# Fitting a nanobody to GroES

How do you grip a surface where greasy side chains sit among charged ones? That is the problem at this site on the co-chaperone GroES, where isoleucines and proline lie beside acidic groups and a lysine. Our binder is a nanobody, numbered sequentially rather than by an antibody scheme. Every structure and binding outcome here is computed, and none is measured.

The target: MTSVYSTGAVVIPDNPPVPKGYHLLIVMPKVDEKTKGGILLPGEVKSREDVASIVGKVISVGDTCYPETDPRFASGPWCQEGDWVMVSKYAGHRFEYDGVEMRVMNDDSILAVVDDPTKVSRATA

The starting binder: DVQLVESGGGLVQPGGSLRLSCAASESTFRGKTMAWYRQGPGEQRELVAVIFSRGDTQYADSVKGRFTISRDNAKNMVYLLMSNLRPEDTAVYYCNRLSGGPWGQGTQVTVSS

Modelled complex:
């Protein structure tokens, strides 16, 4: 089983960037090459890297995100702080901050909320 | 207008414990990730602990196993239980949203033998 939790936890750096406007700040998980049960095979590392590029944790929702006046958000925000979310692999502004991979994204760029990120794995060919 | 009020600091001996409290307005608190920060003399403010609105937590390595952050969503309160305190923990402690905002006055924690 390849999952986000088995590859590591998100790290929140000191004084992380503050998203402005209609933006979210998301932290991408790191992929560990080792587990308690041994070193991962190269294919397992690649699979976890694939998942780590599309699943991240929302750590900040900008104050003007998800305005009620927008019909897309009539049923409320699409995510909240602390949610695990799925995003397109290259979506958003991707960067590192104090060695932590992050993304700043528009509030409408969330593809899914993931209740259990440990269940996300690479689709089989 | 003050949106965050920190309290519970004081002078304590090494190995002691303190419980810090943070009262926030509903608009500052509701649905937001809350955090405790600290700033020692001549140092930059650093993140100490984070608690998300659903209750999951994260800690700086320097305080793991000694500090516990918690929240009471009904009262708009955040707490920091500090155990096994060390002189290096001496700082002004602040709470805030992880996304930022105006800072309160903080509460001084001094750990001295």

At the outset, binder F52 and L98 cover target I12 and I59, while binder K32, R54 and R97 pair with target acids. Each round mutates the baseline, the best design so far.

## Round 1: T57A

We begin in CDR2, where binder T57 makes no lasting target contact. T57A scores above the start and becomes the baseline. Alanine makes none either, though neighbouring Q58 moves its packing from target I12 to A9. The contacts offer no clear explanation.

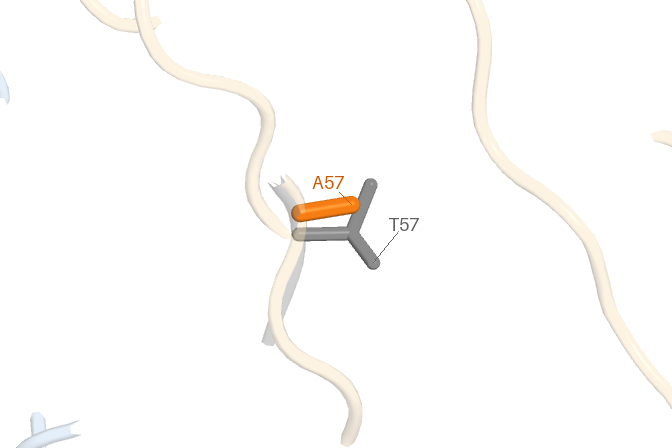
T57A, with no target residue near enough to draw; close-ups show old side chains gray, new ones orange and target residues blue. Dashes in these pictures mark polar contacts in a single prediction; the discussion ignores those that don't recur across predictions.

## Round 2: V50I and R97K

Binder V50 grazes target I12, and R97, in CDR3, forms a salt bridge with target D63. The pair of mutations scores below the baseline. I50 now rests against target I12, but K97 hardly reaches D63, and binder L98 leaves target I59. Keeping the charge may be insufficient without arginine's reach.

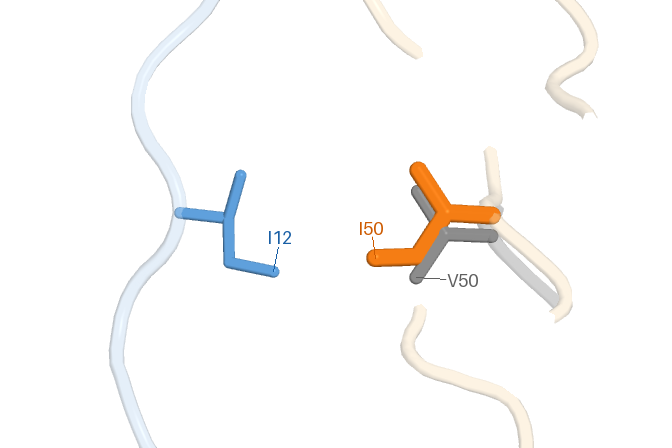
V50I beside target I12.

## Round 3: V50I and R97G

Now the same mutation beside target I12 comes with glycine replacing the arginine that meets D63. This design is less likely to bind, by the model. I50 packs as before, but target D63 loses its bridges to both binder R97 and K32. That plausibly hurts, although V50I could contribute in both rounds.

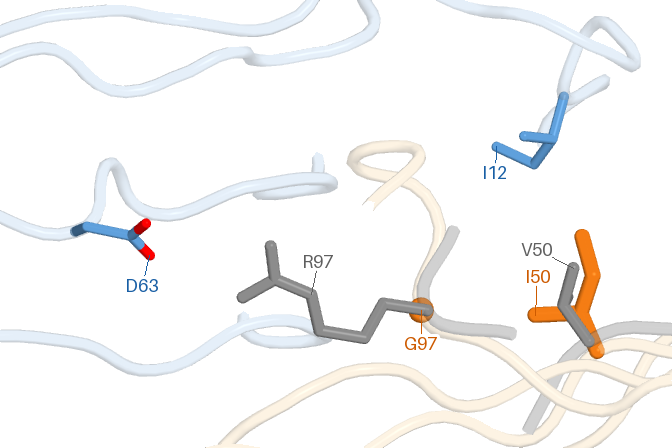
V50I and R97G with target I12 and D63.

## Round 4: T33F and S53T

Binder T33, in CDR1, hydrogen-bonds to target E81, and binder S53 to target Q80 and E81. The variant scores far below the baseline. F33 presses against target I12, I59, E81 and G82, but threonine's side-chain bond is gone. The pose shifts, and binder F52 and D56 lose target K57. Perhaps the ring crowds its neighbours, though S53T may share responsibility.

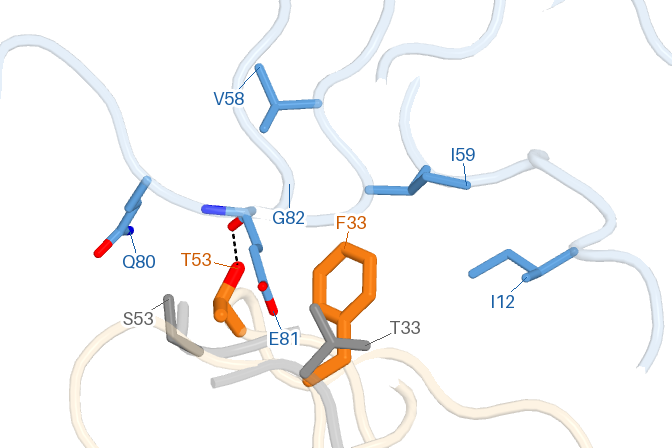
T33F and S53T among target I12, I59, Q80, E81 and G82.

## Round 5: Q58E

Binder Q58 lies against target A9 and hydrogen-bonds to the backbone of V10. Glutamate scores below the baseline. It trades both contacts for packing against target Y5. Unlike glutamine, a carboxylate cannot donate a hydrogen bond, and its charge may be unwelcome on this largely acidic site.

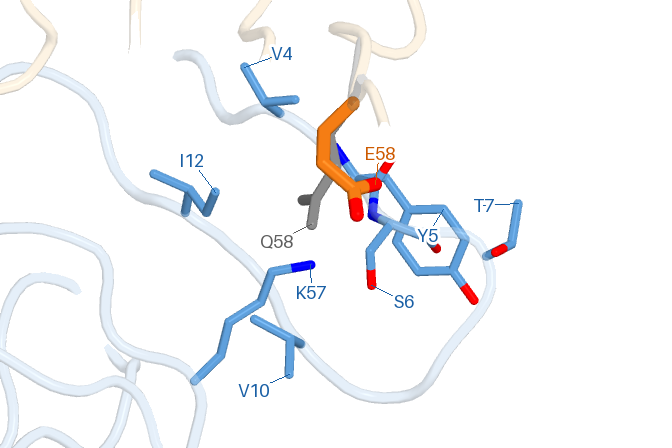
Q58E near target Y5, V10 and I12.

## Round 6: F52D and R54Q

In CDR2, F52 nestles among target I12, K57, I59 and G82, while R54 touches target Q80 and pairs with D83. By the model, this variant is far less likely to bind. No reliable placement emerges. Putting an acid against hydrocarbon while removing a salt bridge probably costs too much.

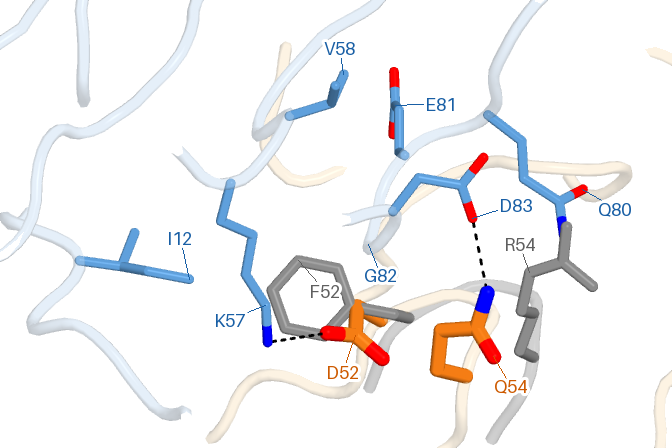
F52D and R54Q with target I12, K57, Q80 and D83.

## Round 7: R54K and L98F

Here we change R54, the partner of target Q80 and D83, and CDR3's L98, which covers target I12, P16 and I59. The result scores below the baseline. F98 keeps leucine's partners, and K54 keeps the bridge but loses Q80. Binder Q58 also releases target A9 and V10. Either new shape might disturb the fit.

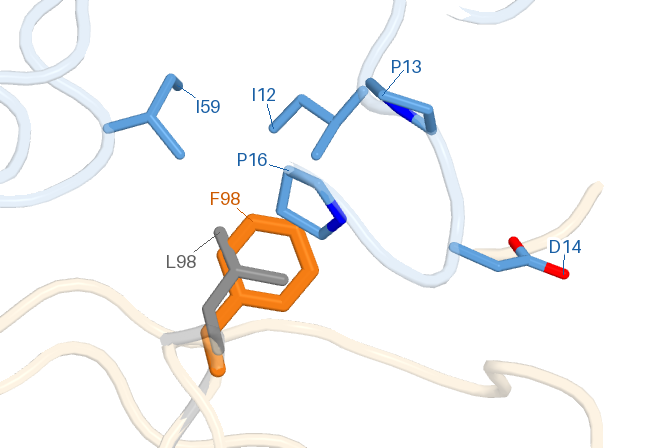
L98F against target I12, P16 and I59.

## Round 8: S53V and Q58G

These CDR2 mutations remove hydrogen-bonding side chains: S53 meets target Q80 and E81, and Q58 meets target A9 and V10. The design scores above the baseline, so both carry forward. The pose shifts, with V53 leaning on target Q80 and G58 just brushing target T2. Those hydrogen bonds appear dispensable here. Valine's packing or glycine's flexibility may seat the binder better, but we cannot separate them.

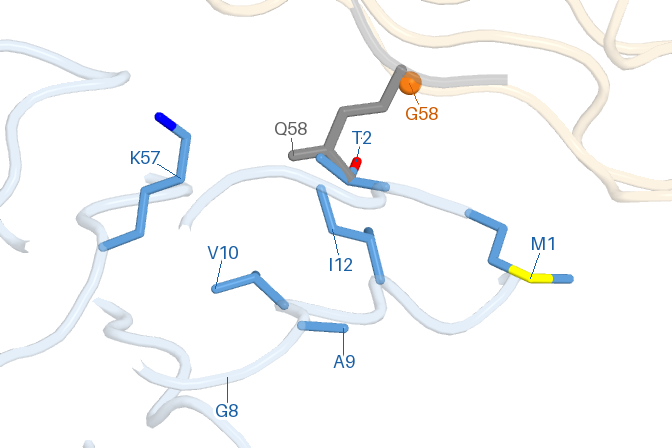
Q58G near target T2, A9 and V10.

## Round 9: F52M and Y59A

Binder F52 still sits among target I12, K57, I59 and G82, while binder Y59 only skims target M1. The model rates this variant less likely to bind. In a shifted pose, M52 keeps K57 and G82 but loses both isoleucines, and A59 has no lasting partner. A flexible chain probably covers this patch less well than a ring, though losing the tyrosine may matter too.

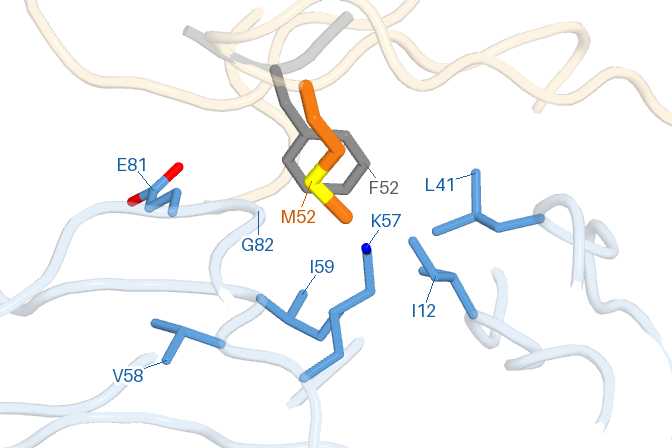
F52M with target I12, K57, I59 and G82.

## Round 10: G31S and T33D

Back in CDR1, G31 grazes target E81, and T33 hydrogen-bonds to target E81 and the backbone of I59. This pair scores far below the baseline. With no trustworthy pose, we can only infer a cause: aspartate beside target E81 would bring like charges together.

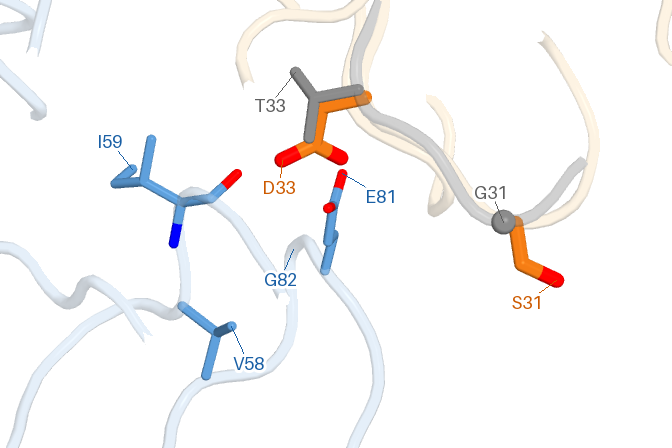
G31S and T33D near target I59 and E81.

## Round 11: F52Q and V53Y

Next we replace the binder's ring on target I12 and I59, along with its valine on target Q80. Binding is far less likely, by the model, which finds no convincing arrangement. Polar glutamine is presumably a poor cover for isoleucines, and tyrosine may add crowding.

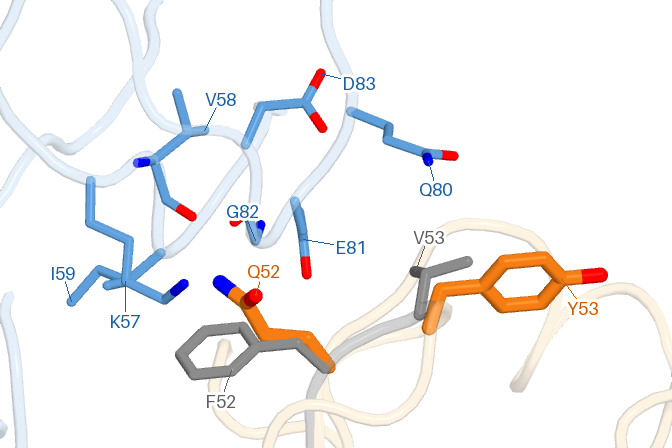
F52Q and V53Y laid onto the earlier design's pose, near target K57, I59 and Q80.

## Round 12: T28I and G101S

Neither T28 in CDR1 nor G101 in CDR3 holds a target contact. Together, the mutations score above the baseline, and both stay. The new residues have no steady partners either, but binder Y37 and S99 gain hydrogen bonds to the backbones of target D14 and P16, respectively. The benefit may be indirect, through loop shape, and could come from either mutation.

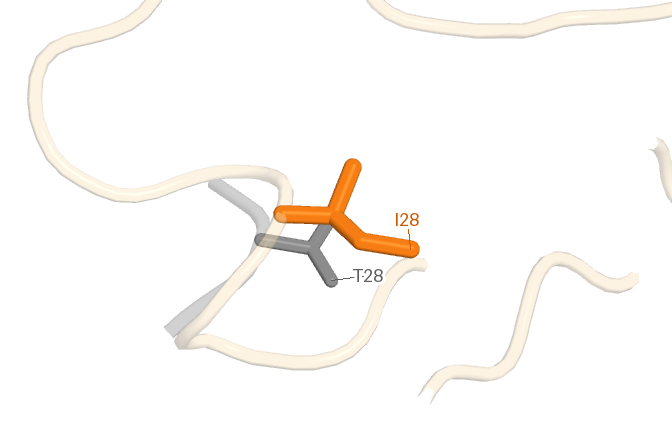
T28I, with no target residue close enough to show.

## Round 13: F52L and L98W

Both binder residues touch target I12, with F52 also reaching target K57, I59 and G82, and L98 reaching P16. The variant scores far below the baseline and cannot be placed reliably. Shrinking one side chain while enlarging the other may spoil the fit, even though both remain hydrophobic.

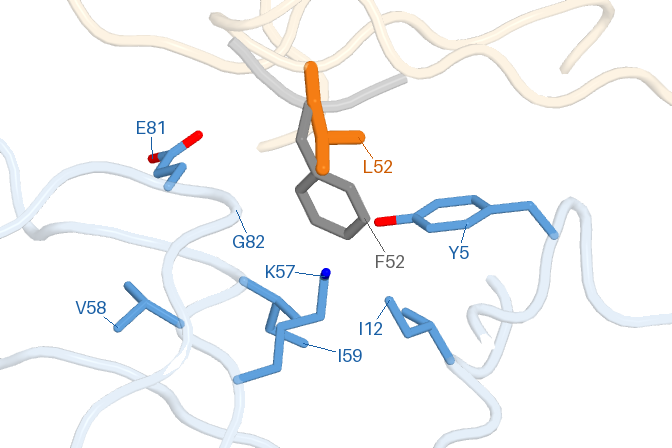
F52L among target I12, K57, I59 and G82.

## Round 14: G31T and R54Y

Binder G31 lightly touches target E81, and binder R54 bridges to target D83. This design is less likely to bind, by the model. T31 remains marginal, while Y54 hydrogen-bonds to target Q80 and D83 and packs broadly. Yet the salt bridge goes, as do binder Y37's bond to target D14 and V53's packing on Q80. The new contacts apparently fail to repay those losses.

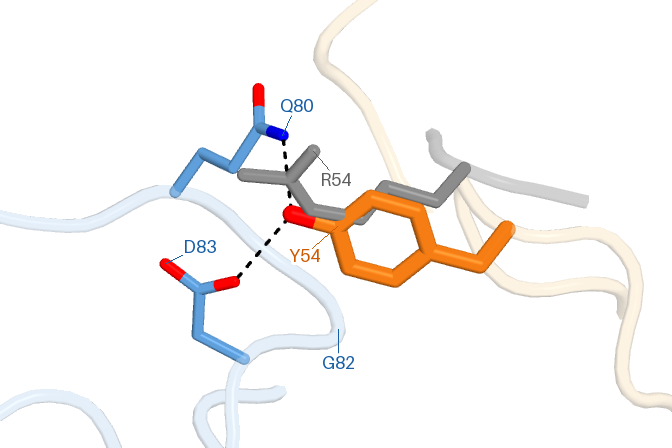
R54Y with target Q80, G82 and D83.

## Round 15: V53H and R54T

These CDR2 neighbours meet target Q80 and D83, respectively. Their replacements score below the baseline. H53 only brushes target Q80 and E81, and T54 has no stable partner. Binder E46, L47 and D56 gain contacts near the target's N-terminus, seemingly too little to offset the lost packing and charge pair.

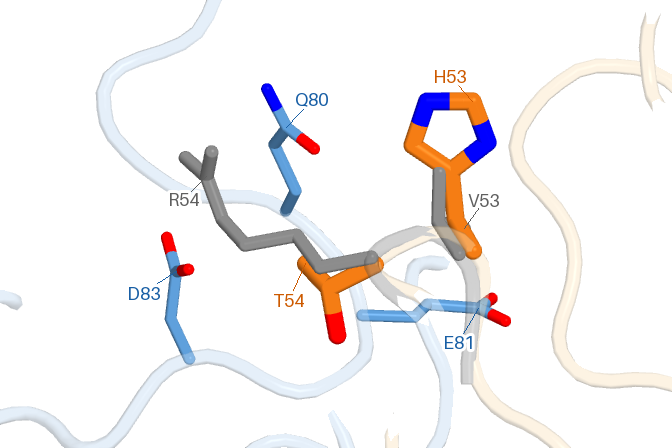
V53H and R54T beside target Q80, E81 and D83.

## Round 16: L98I

Binder L98 rests on target I12 and P16, and isoleucine simply moves its branch point. The mutation scores below the baseline. I98 keeps P16 but loses I12, and binder Y37 loses its bond to target D14. Leucine's shape seems better suited to spanning this patch.

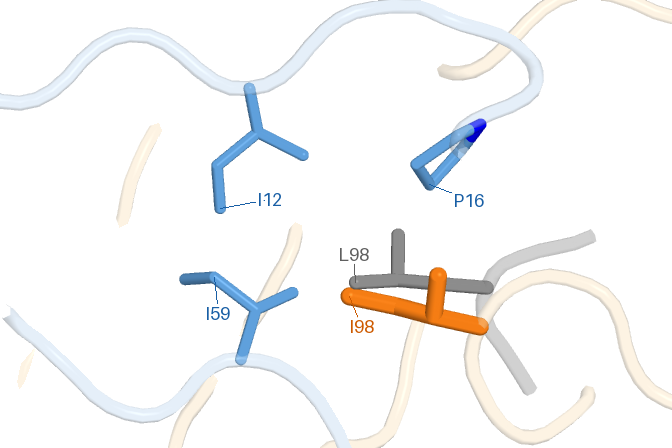
L98I near target I12, P16 and I59.

## Round 17: F52Y and D56S

We add a hydroxyl to the binder's ring among target I12, K57, I59 and G82, and remove the acid that pairs with K57. By the model, the variant is far less likely to bind. No dependable pose results. A buried hydroxyl, the missing salt bridge, or both could be responsible.

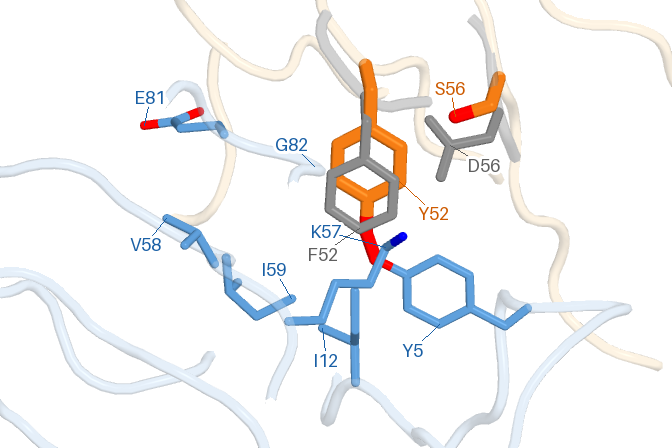
F52Y and D56S with target I12, K57, I59 and G82.

## What this target wants

The best design comes from round 12. It carries T28I, S53V, T57A, Q58G and G101S, and scores far above the start, with a confidently predicted interface.

Its sequence: DVQLVESGGGLVQPGGSLRLSCAASESIFRGKTMAWYRQGPGEQRELVAVIFVRGDAGYADSVKGRFTISRDNAKNMVYLLMSNLRPEDTAVYYCNRLSGSPWGQGTQVTVSS

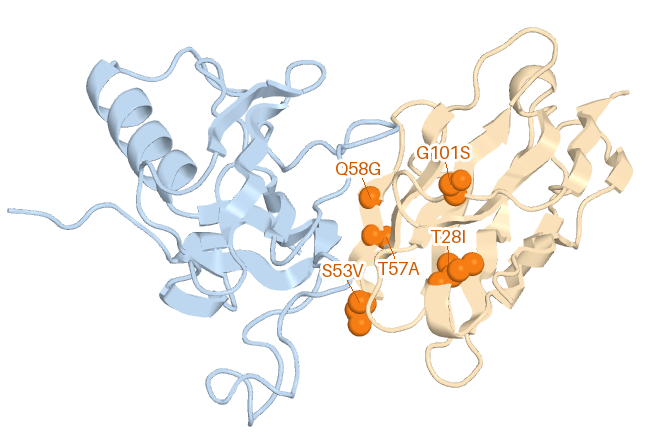
The final complex, with the target pale blue, the binder pale orange and side chains that differ from the start as orange spheres.

The predictions favor a closely fitted hydrophobic centre: binder F52 over target I12 and I59, and binder L98 across target I12 and P16. Around it they favor complementary charges, with binder K32 meeting target D63 and E81, and binder R97, R54 and D56 meeting target D63, D83 and K57, respectively. The binder's small, polar T33 hydrogen-bonds to target E81, while its Y37 and S99 hold the target's backbone.

They disfavor polar or reshaped replacements in that centre, bulk or acid at binder position 33, acid at 58, and broken salt bridges, although most of this evidence comes from paired mutations. The predicted gains come at the edges, with the hydrophobic anchors and their surrounding charges left in place.